# Side chains at the interface of a bacterioferritin minibinder

The target is bacterioferritin: MSASLEPVTKASDELKSLLNAAIAREIQVSIQYMWQHVQVVGVKAYAVRDEFKKVAIEEMKHAETIAERLWYLGGTPTTKPAEIKVGTNLKEFLEFDAQAEVEAVEMYRKIIALATQEGDVTTAFIFKEILEDEEEHHDIFTTMLEEL

The starting minibinder is: ETYNSVFWRFIRAFRRRVGDEGDDAYLAAFLAAFAVNATFQENGDVSEEEVDRIVEENAELVGGVSPDEVRQVKSDARDFLRDLRRRKRELEAQ

Here is the predicted structure of the unmutated complex.
Amino acid sequence: MSASLEPVTKASDELKSLLNAAIAREIQVSIQYMWQHVQVVGVKAYAVRDEFKKVAIEEMKHAETIAERLWYLGGTPTTKPAEIKVGTNLKEFLEFDAQAEVEAVEMYRKIIALATQEGDVTTAFIFKEILEDEEEHHDIFTTMLEEL
Amino acid sequence: ETYNSVFWRFIRAFRRRVGDEGDDAYLAAFLAAFAVNATFQENGDVSEEEVDRIVEENAELVGGVSPDEVRQVKSDARDFLRDLRRRKRELEAQ
């Protein structure tokens, strides 16, 4: 019996498209948060600068994880980021980032629901772990914003 | 697009080589590969000198990337360029 060349888990075109949107968003925020790390200035910048880079690295790892999953499912992972919104000062950085995290949470809940509906347990598992990280990022950015 | 698999294969290979302790170099390589890939797709090629400059700029941006790590990222990014060029030849032969 020969092994199938196709993935053992089938994914709808809708799910593959959502995974690619997630990859685009993860590439976006990796660049956005890294740029903010570079540009942040002022007395409070010292306290938060490293956090922007830490989160950027986590988002880069998310992008790779999602891309590998999409590739397994027979999709073609994008390399084009979603729209990058850096901002001009620390308050704007945090406002844009908190909003980006809200959007990610909403997107990833949708992906988990669809993957579950399709019986794609592995994709649902992957995104539950990523979603936990995104909620943590949201908490980090909103806490910093409140402390300005 | 048709070069996207070359990019993600490169990122996976780099991640496996540096492991968890190479996060700054990994981020620098990711950003550099992103820029190299975008330039290659726009212009059809990119010189090795420009690849080296892209790596240097992104390693400086990220910070915490040692001179030895910069040399490794440059070597890896040049291999990535070779793979992009090979993929281009394959597509032109179709």

All structures here are models, so read every effect on binding as a prediction rather than a measurement.

## Helix 1 and the target loop

The first candidate makes three swaps in the binder: p.Asn4Phe and p.Arg15Asn in helix 1, and p.Leu27Gln in helix 2. In the parent, meaning the best design so far, Asn4 hydrogen-bonds to target Thr79 and the Pro77 backbone. Arg15 rests on target Lys61 and Glu64, and Leu27 on target Met34, Ile57 and Met60.

Computed binding goes down sharply, and the parent stays. Phe4 touches target Thr76 and Pro77 without hydrogen bonds, Asn15 hydrogen-bonds to target Glu64, and Gln27 keeps leucine's neighbors. A polar amide among those hydrophobic side chains may be costly, but the three effects cannot be separated.

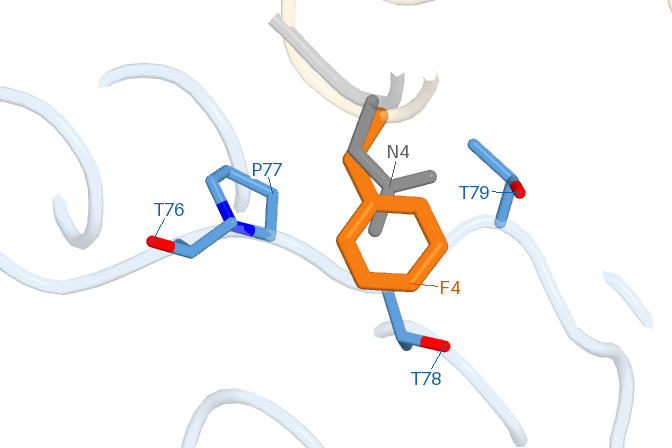
The p.Asn4Phe swap, with the old side chain gray, the new one orange, and target Thr76, Pro77, Thr78 and Thr79 blue. Dashes in these pictures mark polar contacts in a single prediction; the text goes by what most predictions agree on, which may be fewer bonds.

On its own, p.Asn4Gly removes the amide that bonds to target Pro77 and Thr79. The swap is predicted to be neutral and is not kept. Gly4 only grazes those residues, suggesting that the hydrogen bonds add little, perhaps because water can replace them.

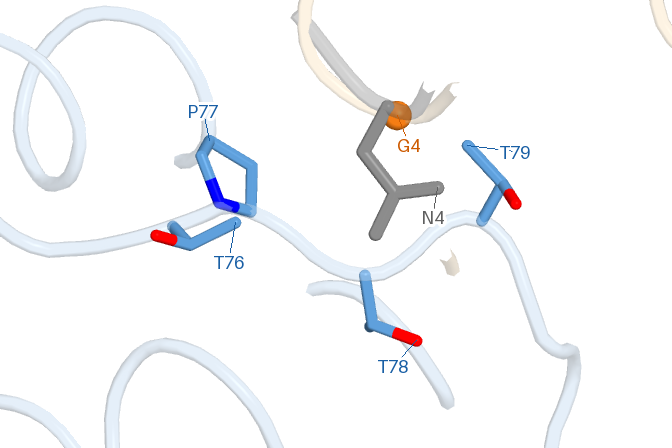
The p.Asn4Gly swap beside target Thr76, Pro77, Thr78 and Thr79.

Next, p.Trp8Phe alters a residue lying among Ile23, Ile27, Ala63, Glu64, Ala67 and Trp71 of the target helices. Trp8 also touches target loop residues Pro77 and Thr79 and hydrogen-bonds to the Thr78 backbone.

Computed binding goes down, so tryptophan stays. Phe8 occupies the same site but loses the hydrogen bond and the contacts with target Ile27, Ala63 and Glu64. The pocket probably favors the larger indole ring and its NH donor.

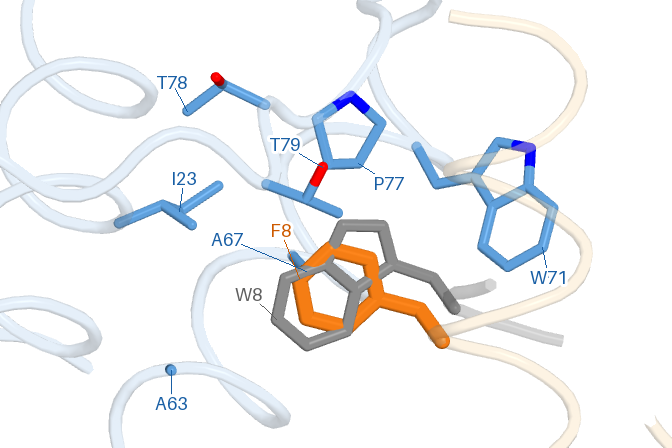
The p.Trp8Phe swap among target Ile23, Ala63, Ala67, Trp71 and Pro77 to Thr79.

## The surface around target Met60 and Glu64

The p.Ile11Pro candidate changes a helix 1 residue that leans on target Glu64. It is predicted to be strongly deleterious and is dropped. Pro11 scarcely reaches Glu64, and binder Trp8 loses contact with target Trp71. Proline lacks the backbone NH that a helix uses for hydrogen bonding, so it may distort the segment carrying Trp8.

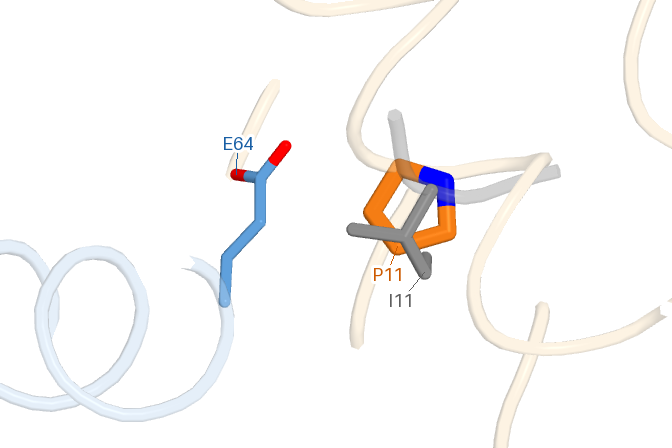
The p.Ile11Pro swap next to target Glu64.

In helix 2, one candidate combines p.Tyr26Ile, p.Phe30Ile and p.Gln41Leu. Tyr26 lies against target Met60 and Lys61, Phe30 against that same methionine, and Gln41 just brushes target Thr79.

Computed binding goes far down, and none of the swaps is kept. Both isoleucines touch target Met60, but Ile26 misses Lys61, and Leu41 has no lasting partner. Smaller, branched side chains may cover this surface less well than the rings, though no single swap can be blamed.

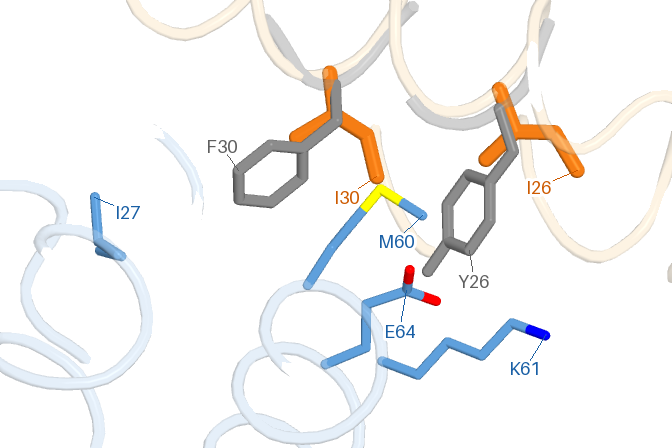
The p.Tyr26Ile and p.Phe30Ile swaps with target Ile27, Met60, Lys61 and Glu64.

With p.Ile11Tyr, an aromatic ring replaces the isoleucine beside target Glu64. The predicted effect is deleterious, so Ile11 remains. Tyr11 still touches Glu64, but binder Trp8 loses target Ile23 and Ile27, and binder Asn4 loses its bond to target Pro77. The added bulk may shift helix 1. As with proline, a change at position 11 appears to unsettle Trp8, one turn away.

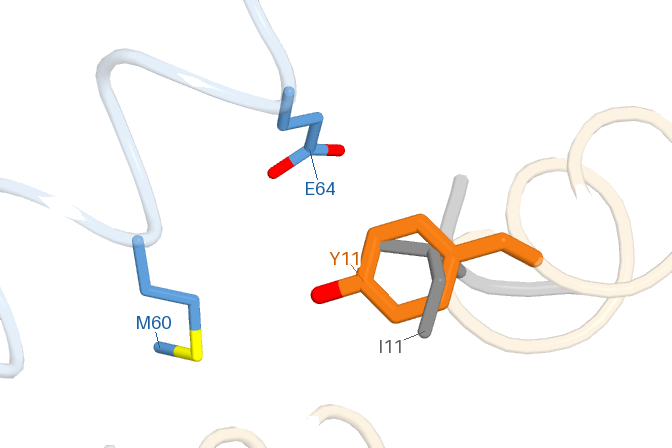
The p.Ile11Tyr swap near target Met60 and Glu64.

Another candidate joins p.Trp8Asn, p.Ile11His and p.Tyr26Ile. The old residues respectively fill the pocket beside the target loop, touch target Glu64, and cover target Met60 and Lys61.

Computed binding goes down steeply, and the parent stands. The variant cannot be placed reliably on the target, so its contacts are unknown. Losing the indole is a plausible contributor, given p.Trp8Phe, but the other swaps may also matter.

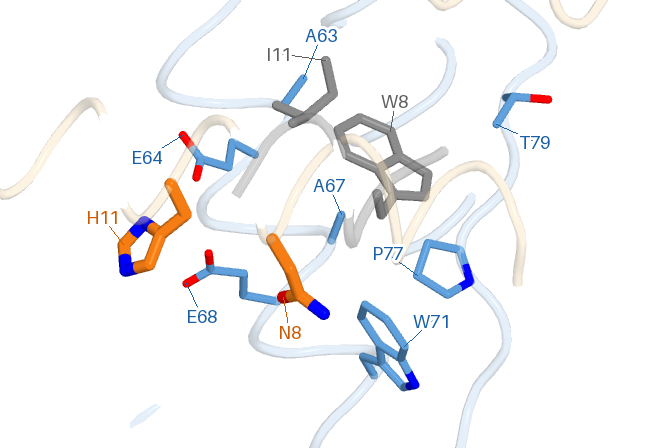
The p.Trp8Asn and p.Ile11His swaps, overlaid on the parent's pose, near target Glu64, Ala67, Trp71 and Pro77.

Farther along helix 1, p.Arg15Pro removes the arginine lying on target Lys61 and Glu64. Computed binding is essentially unchanged, and Arg15 stays. Pro15 makes no consistent target contact, while binder Arg16 gains a salt bridge to target Glu64, which may compensate. Proline may also be easier to accommodate here than at position 11, being farther from Trp8.

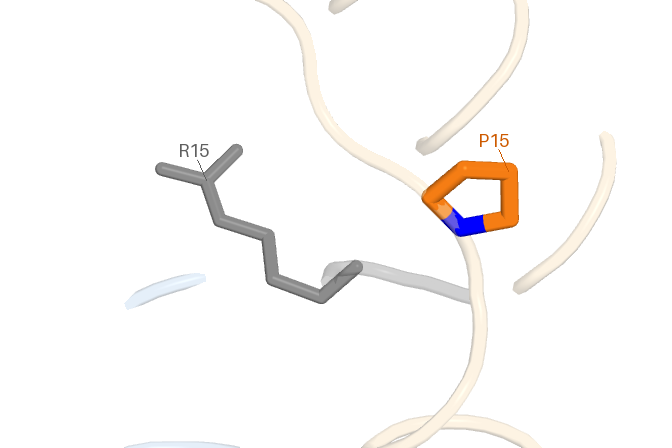
The p.Arg15Pro swap, with the parent overlaid on the variant's pose.

## Helix 2 near target Ile27

The p.Phe34Leu swap replaces a helix 2 ring that contacts target Ile27, Ile31 and Pro81. It is predicted to be strongly beneficial, and this candidate becomes the parent. Of those partners, Leu34 keeps only Ile27, so the contacts do not explain the gain. One possibility is that a smaller, more adaptable hydrophobic side chain lets the helix settle with less strain.

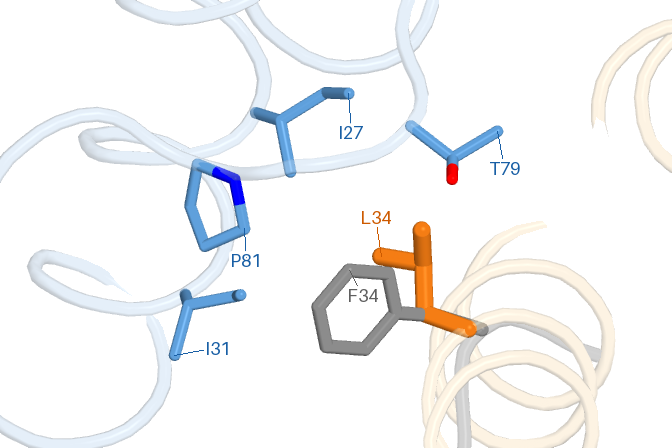
The p.Phe34Leu swap among target Ile27, Ile31, Thr79 and Pro81.

## The amino terminus and the polar contacts

At the binder's tip, p.Glu1Ala removes a glutamate that touches and hydrogen-bonds to target Thr76. The prediction is neutral, and the parent keeps Glu1. Ala1 hardly meets Thr76. Chain ends are often mobile and exposed to water, which could make a bond here worth little.

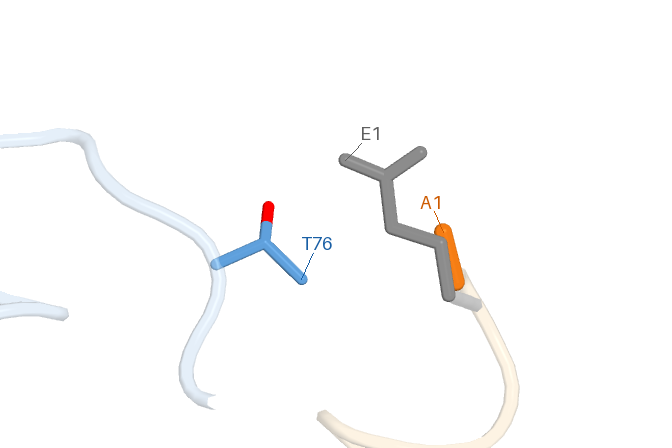
The p.Glu1Ala swap beside target Thr76.

The next candidate carries p.Glu1Leu, p.Phe7Pro and p.Asp24Val. Glu1 bonds to target Thr76, Phe7 in helix 1 rests on target Thr79, and Asp24 in helix 2 forms a salt bridge with target Lys53.

Together they are predicted to be highly deleterious and are discarded. Leu1 finds no stable partner, Pro7 still touches target Thr79, and Val24 only skims target Lys53. Since alanine is tolerated at position 1, the likelier causes are the proline beside binder Trp8 and the lost charge pair.

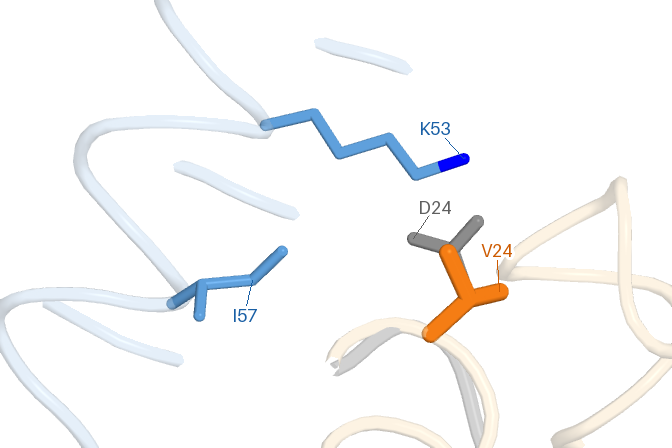
The p.Asp24Val swap with target Lys53 and Ile57.

The p.Asn4Gly swap returns in the Leu34 parent, where Asn4 still bonds to target Thr79 and the Pro77 backbone. Computed binding holds level, and asparagine stays. Gly4 makes only faint contact and binder Trp8 loses target Trp71, while binder Glu1 picks up a hydrogen bond to target Thr79. The Asn4 side chain thus seems dispensable in both parents.

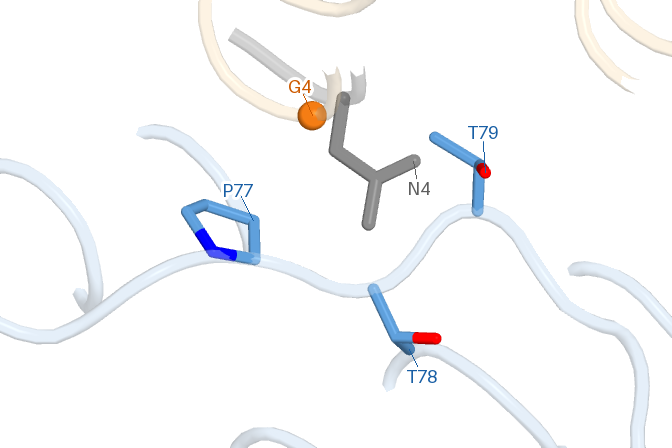
The p.Asn4Gly swap beside target Pro77, Thr78 and Thr79.

Now consider p.Phe7Glu, p.Arg12Pro and p.Asp24Ala together. Phe7 touches target Thr79, Arg12 lies on target Trp71 and pairs with target Glu68, and Asp24 pairs with target Lys53.

Computed binding goes down by a wide margin, leaving the parent in place. No dependable bound arrangement emerges, so any explanation rests on chemistry alone. The swaps remove salt-bridging side chains, put proline inside helix 1, and trade a hydrophobic ring for a charge. Any of these could contribute.

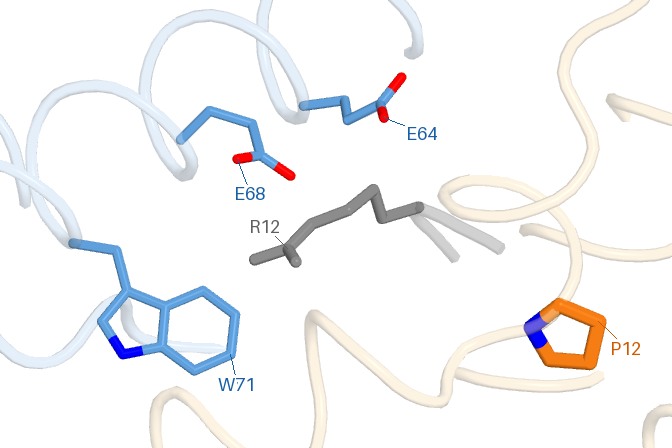
The p.Arg12Pro swap, overlaid on the parent's pose, with target Glu64, Glu68 and Trp71.

## Around target Trp71

In helix 1, p.Ser5Phe enlarges a small residue that touches target Trp71. This candidate is predicted to be neutral and is not carried forward. Phe5 keeps that contact and also reaches target Thr76 and Pro77. There appears to be room for a ring, but the extra contact brings no computed advantage.

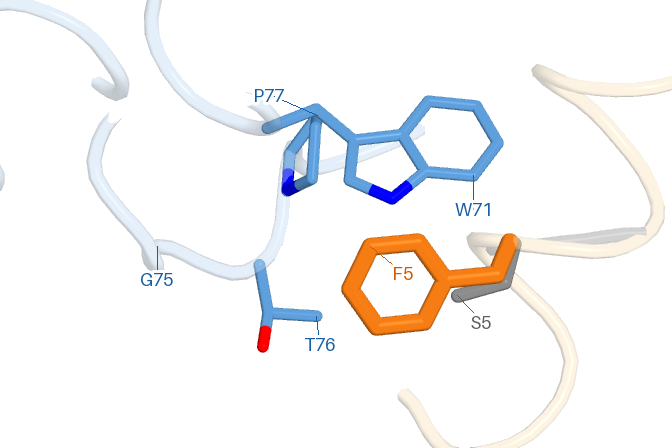
The p.Ser5Phe swap near target Trp71, Gly75, Thr76 and Pro77.

One turn along, p.Arg9Ile replaces another neighbor of target Trp71. Computed binding stays about the same, so Arg9 remains. Ile9 rests on the same ring, suggesting that the contact does not depend on a positive charge.

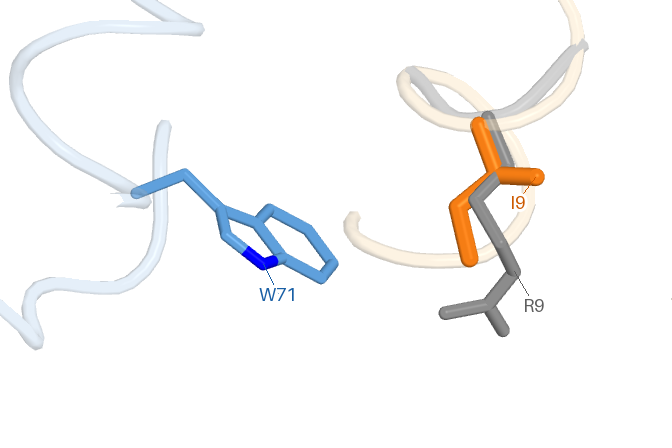
The p.Arg9Ile swap against target Trp71.

## The patch around target Met34 and Met60

With p.Phe30Tyr, a hydroxyl is added to the helix 2 ring lying on target Met60. The predicted result is neutral, and the parent is retained. Tyr30 keeps that contact and hydrogen-bonds to target Ser30. The new bond may merely repay the cost of stripping water from the hydroxyl groups.

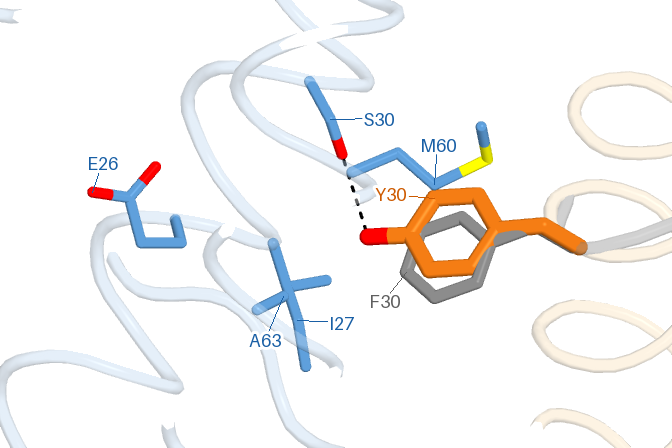
The p.Phe30Tyr swap among target Glu26, Ile27, Ser30, Met60 and Ala63.

Another candidate combines p.Leu27Met and p.Phe30Ala in helix 2 with p.Leu61Phe in helix 3. In the parent, Leu27 touches target Ile57 and Met60, Phe30 touches target Met60, and Leu61 lies on target Trp35 and Val38.

Computed binding goes up, and all three swaps are carried forward. Met27 keeps leucine's partners and adds target Ser30, Met34 and Ala56. Ala30 still touches target Met60, and Phe61 adds target Met34. Elsewhere, binder Arg16 pairs with target Glu68 and binder Tyr26 bonds to the target Met60 backbone, while some contacts lapse, including that of binder Leu34 with target Ile27. Alanine may make room for the flexible methionine, but the credit belongs to the combination.

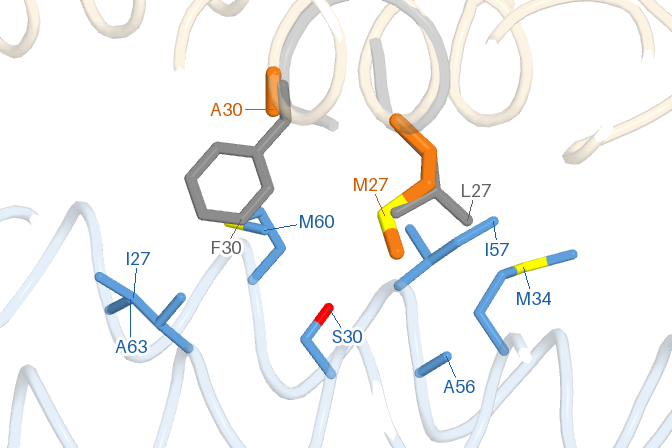
The p.Leu27Met and p.Phe30Ala swaps near target Ser30, Met34, Ala56, Ile57 and Met60.

## The interface as a whole

The best design overall carries p.Leu27Met, p.Phe30Ala, p.Phe34Leu and p.Leu61Phe, and its computed binding is far above that of the start.

Its sequence is: ETYNSVFWRFIRAFRRRVGDEGDDAYMAAALAALAVNATFQENGDVSEEEVDRIVEENAEFVGGVSPDEVRQVKSDARDFLRDLRRRKRELEAQ

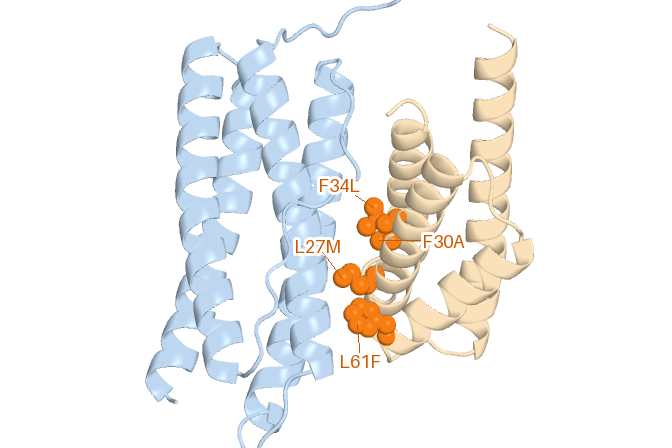
The final complex, with the target pale blue, the binder pale orange, and side chains that differ from the start as orange spheres.

On binder helix 1, the predictions favor tryptophan at position 8, filling the pocket between the target's helices and loop and bonding to the target Thr78 backbone. Beside it, they prefer isoleucine at position 11 to tyrosine or proline.

On helix 2, they strongly favor leucine over phenylalanine at position 34. Against the hydrophobic patch around target Met34 and Met60, they favor a flexible Met27, a small Ala30 and an aromatic Phe61 from helix 3, taken as a set, with Tyr26 retained alongside.

The favored model also matches charges: binder Arg12, Arg15 and Arg16 face target Glu64 and Glu68, while binder Asp23 and Asp24 pair with target Lys61 and Lys53. None of these pairs is shown to be essential alone, and single swaps at binder positions 1, 4, 5, 9 and 15 leave computed binding about level.

The predictions argue against shrinking Trp8 or placing proline near it. More tentatively, because the evidence comes from combined swaps, they disfavor a polar residue at 27, isoleucines at 26 and 30, and losing the charges at 12 and 24.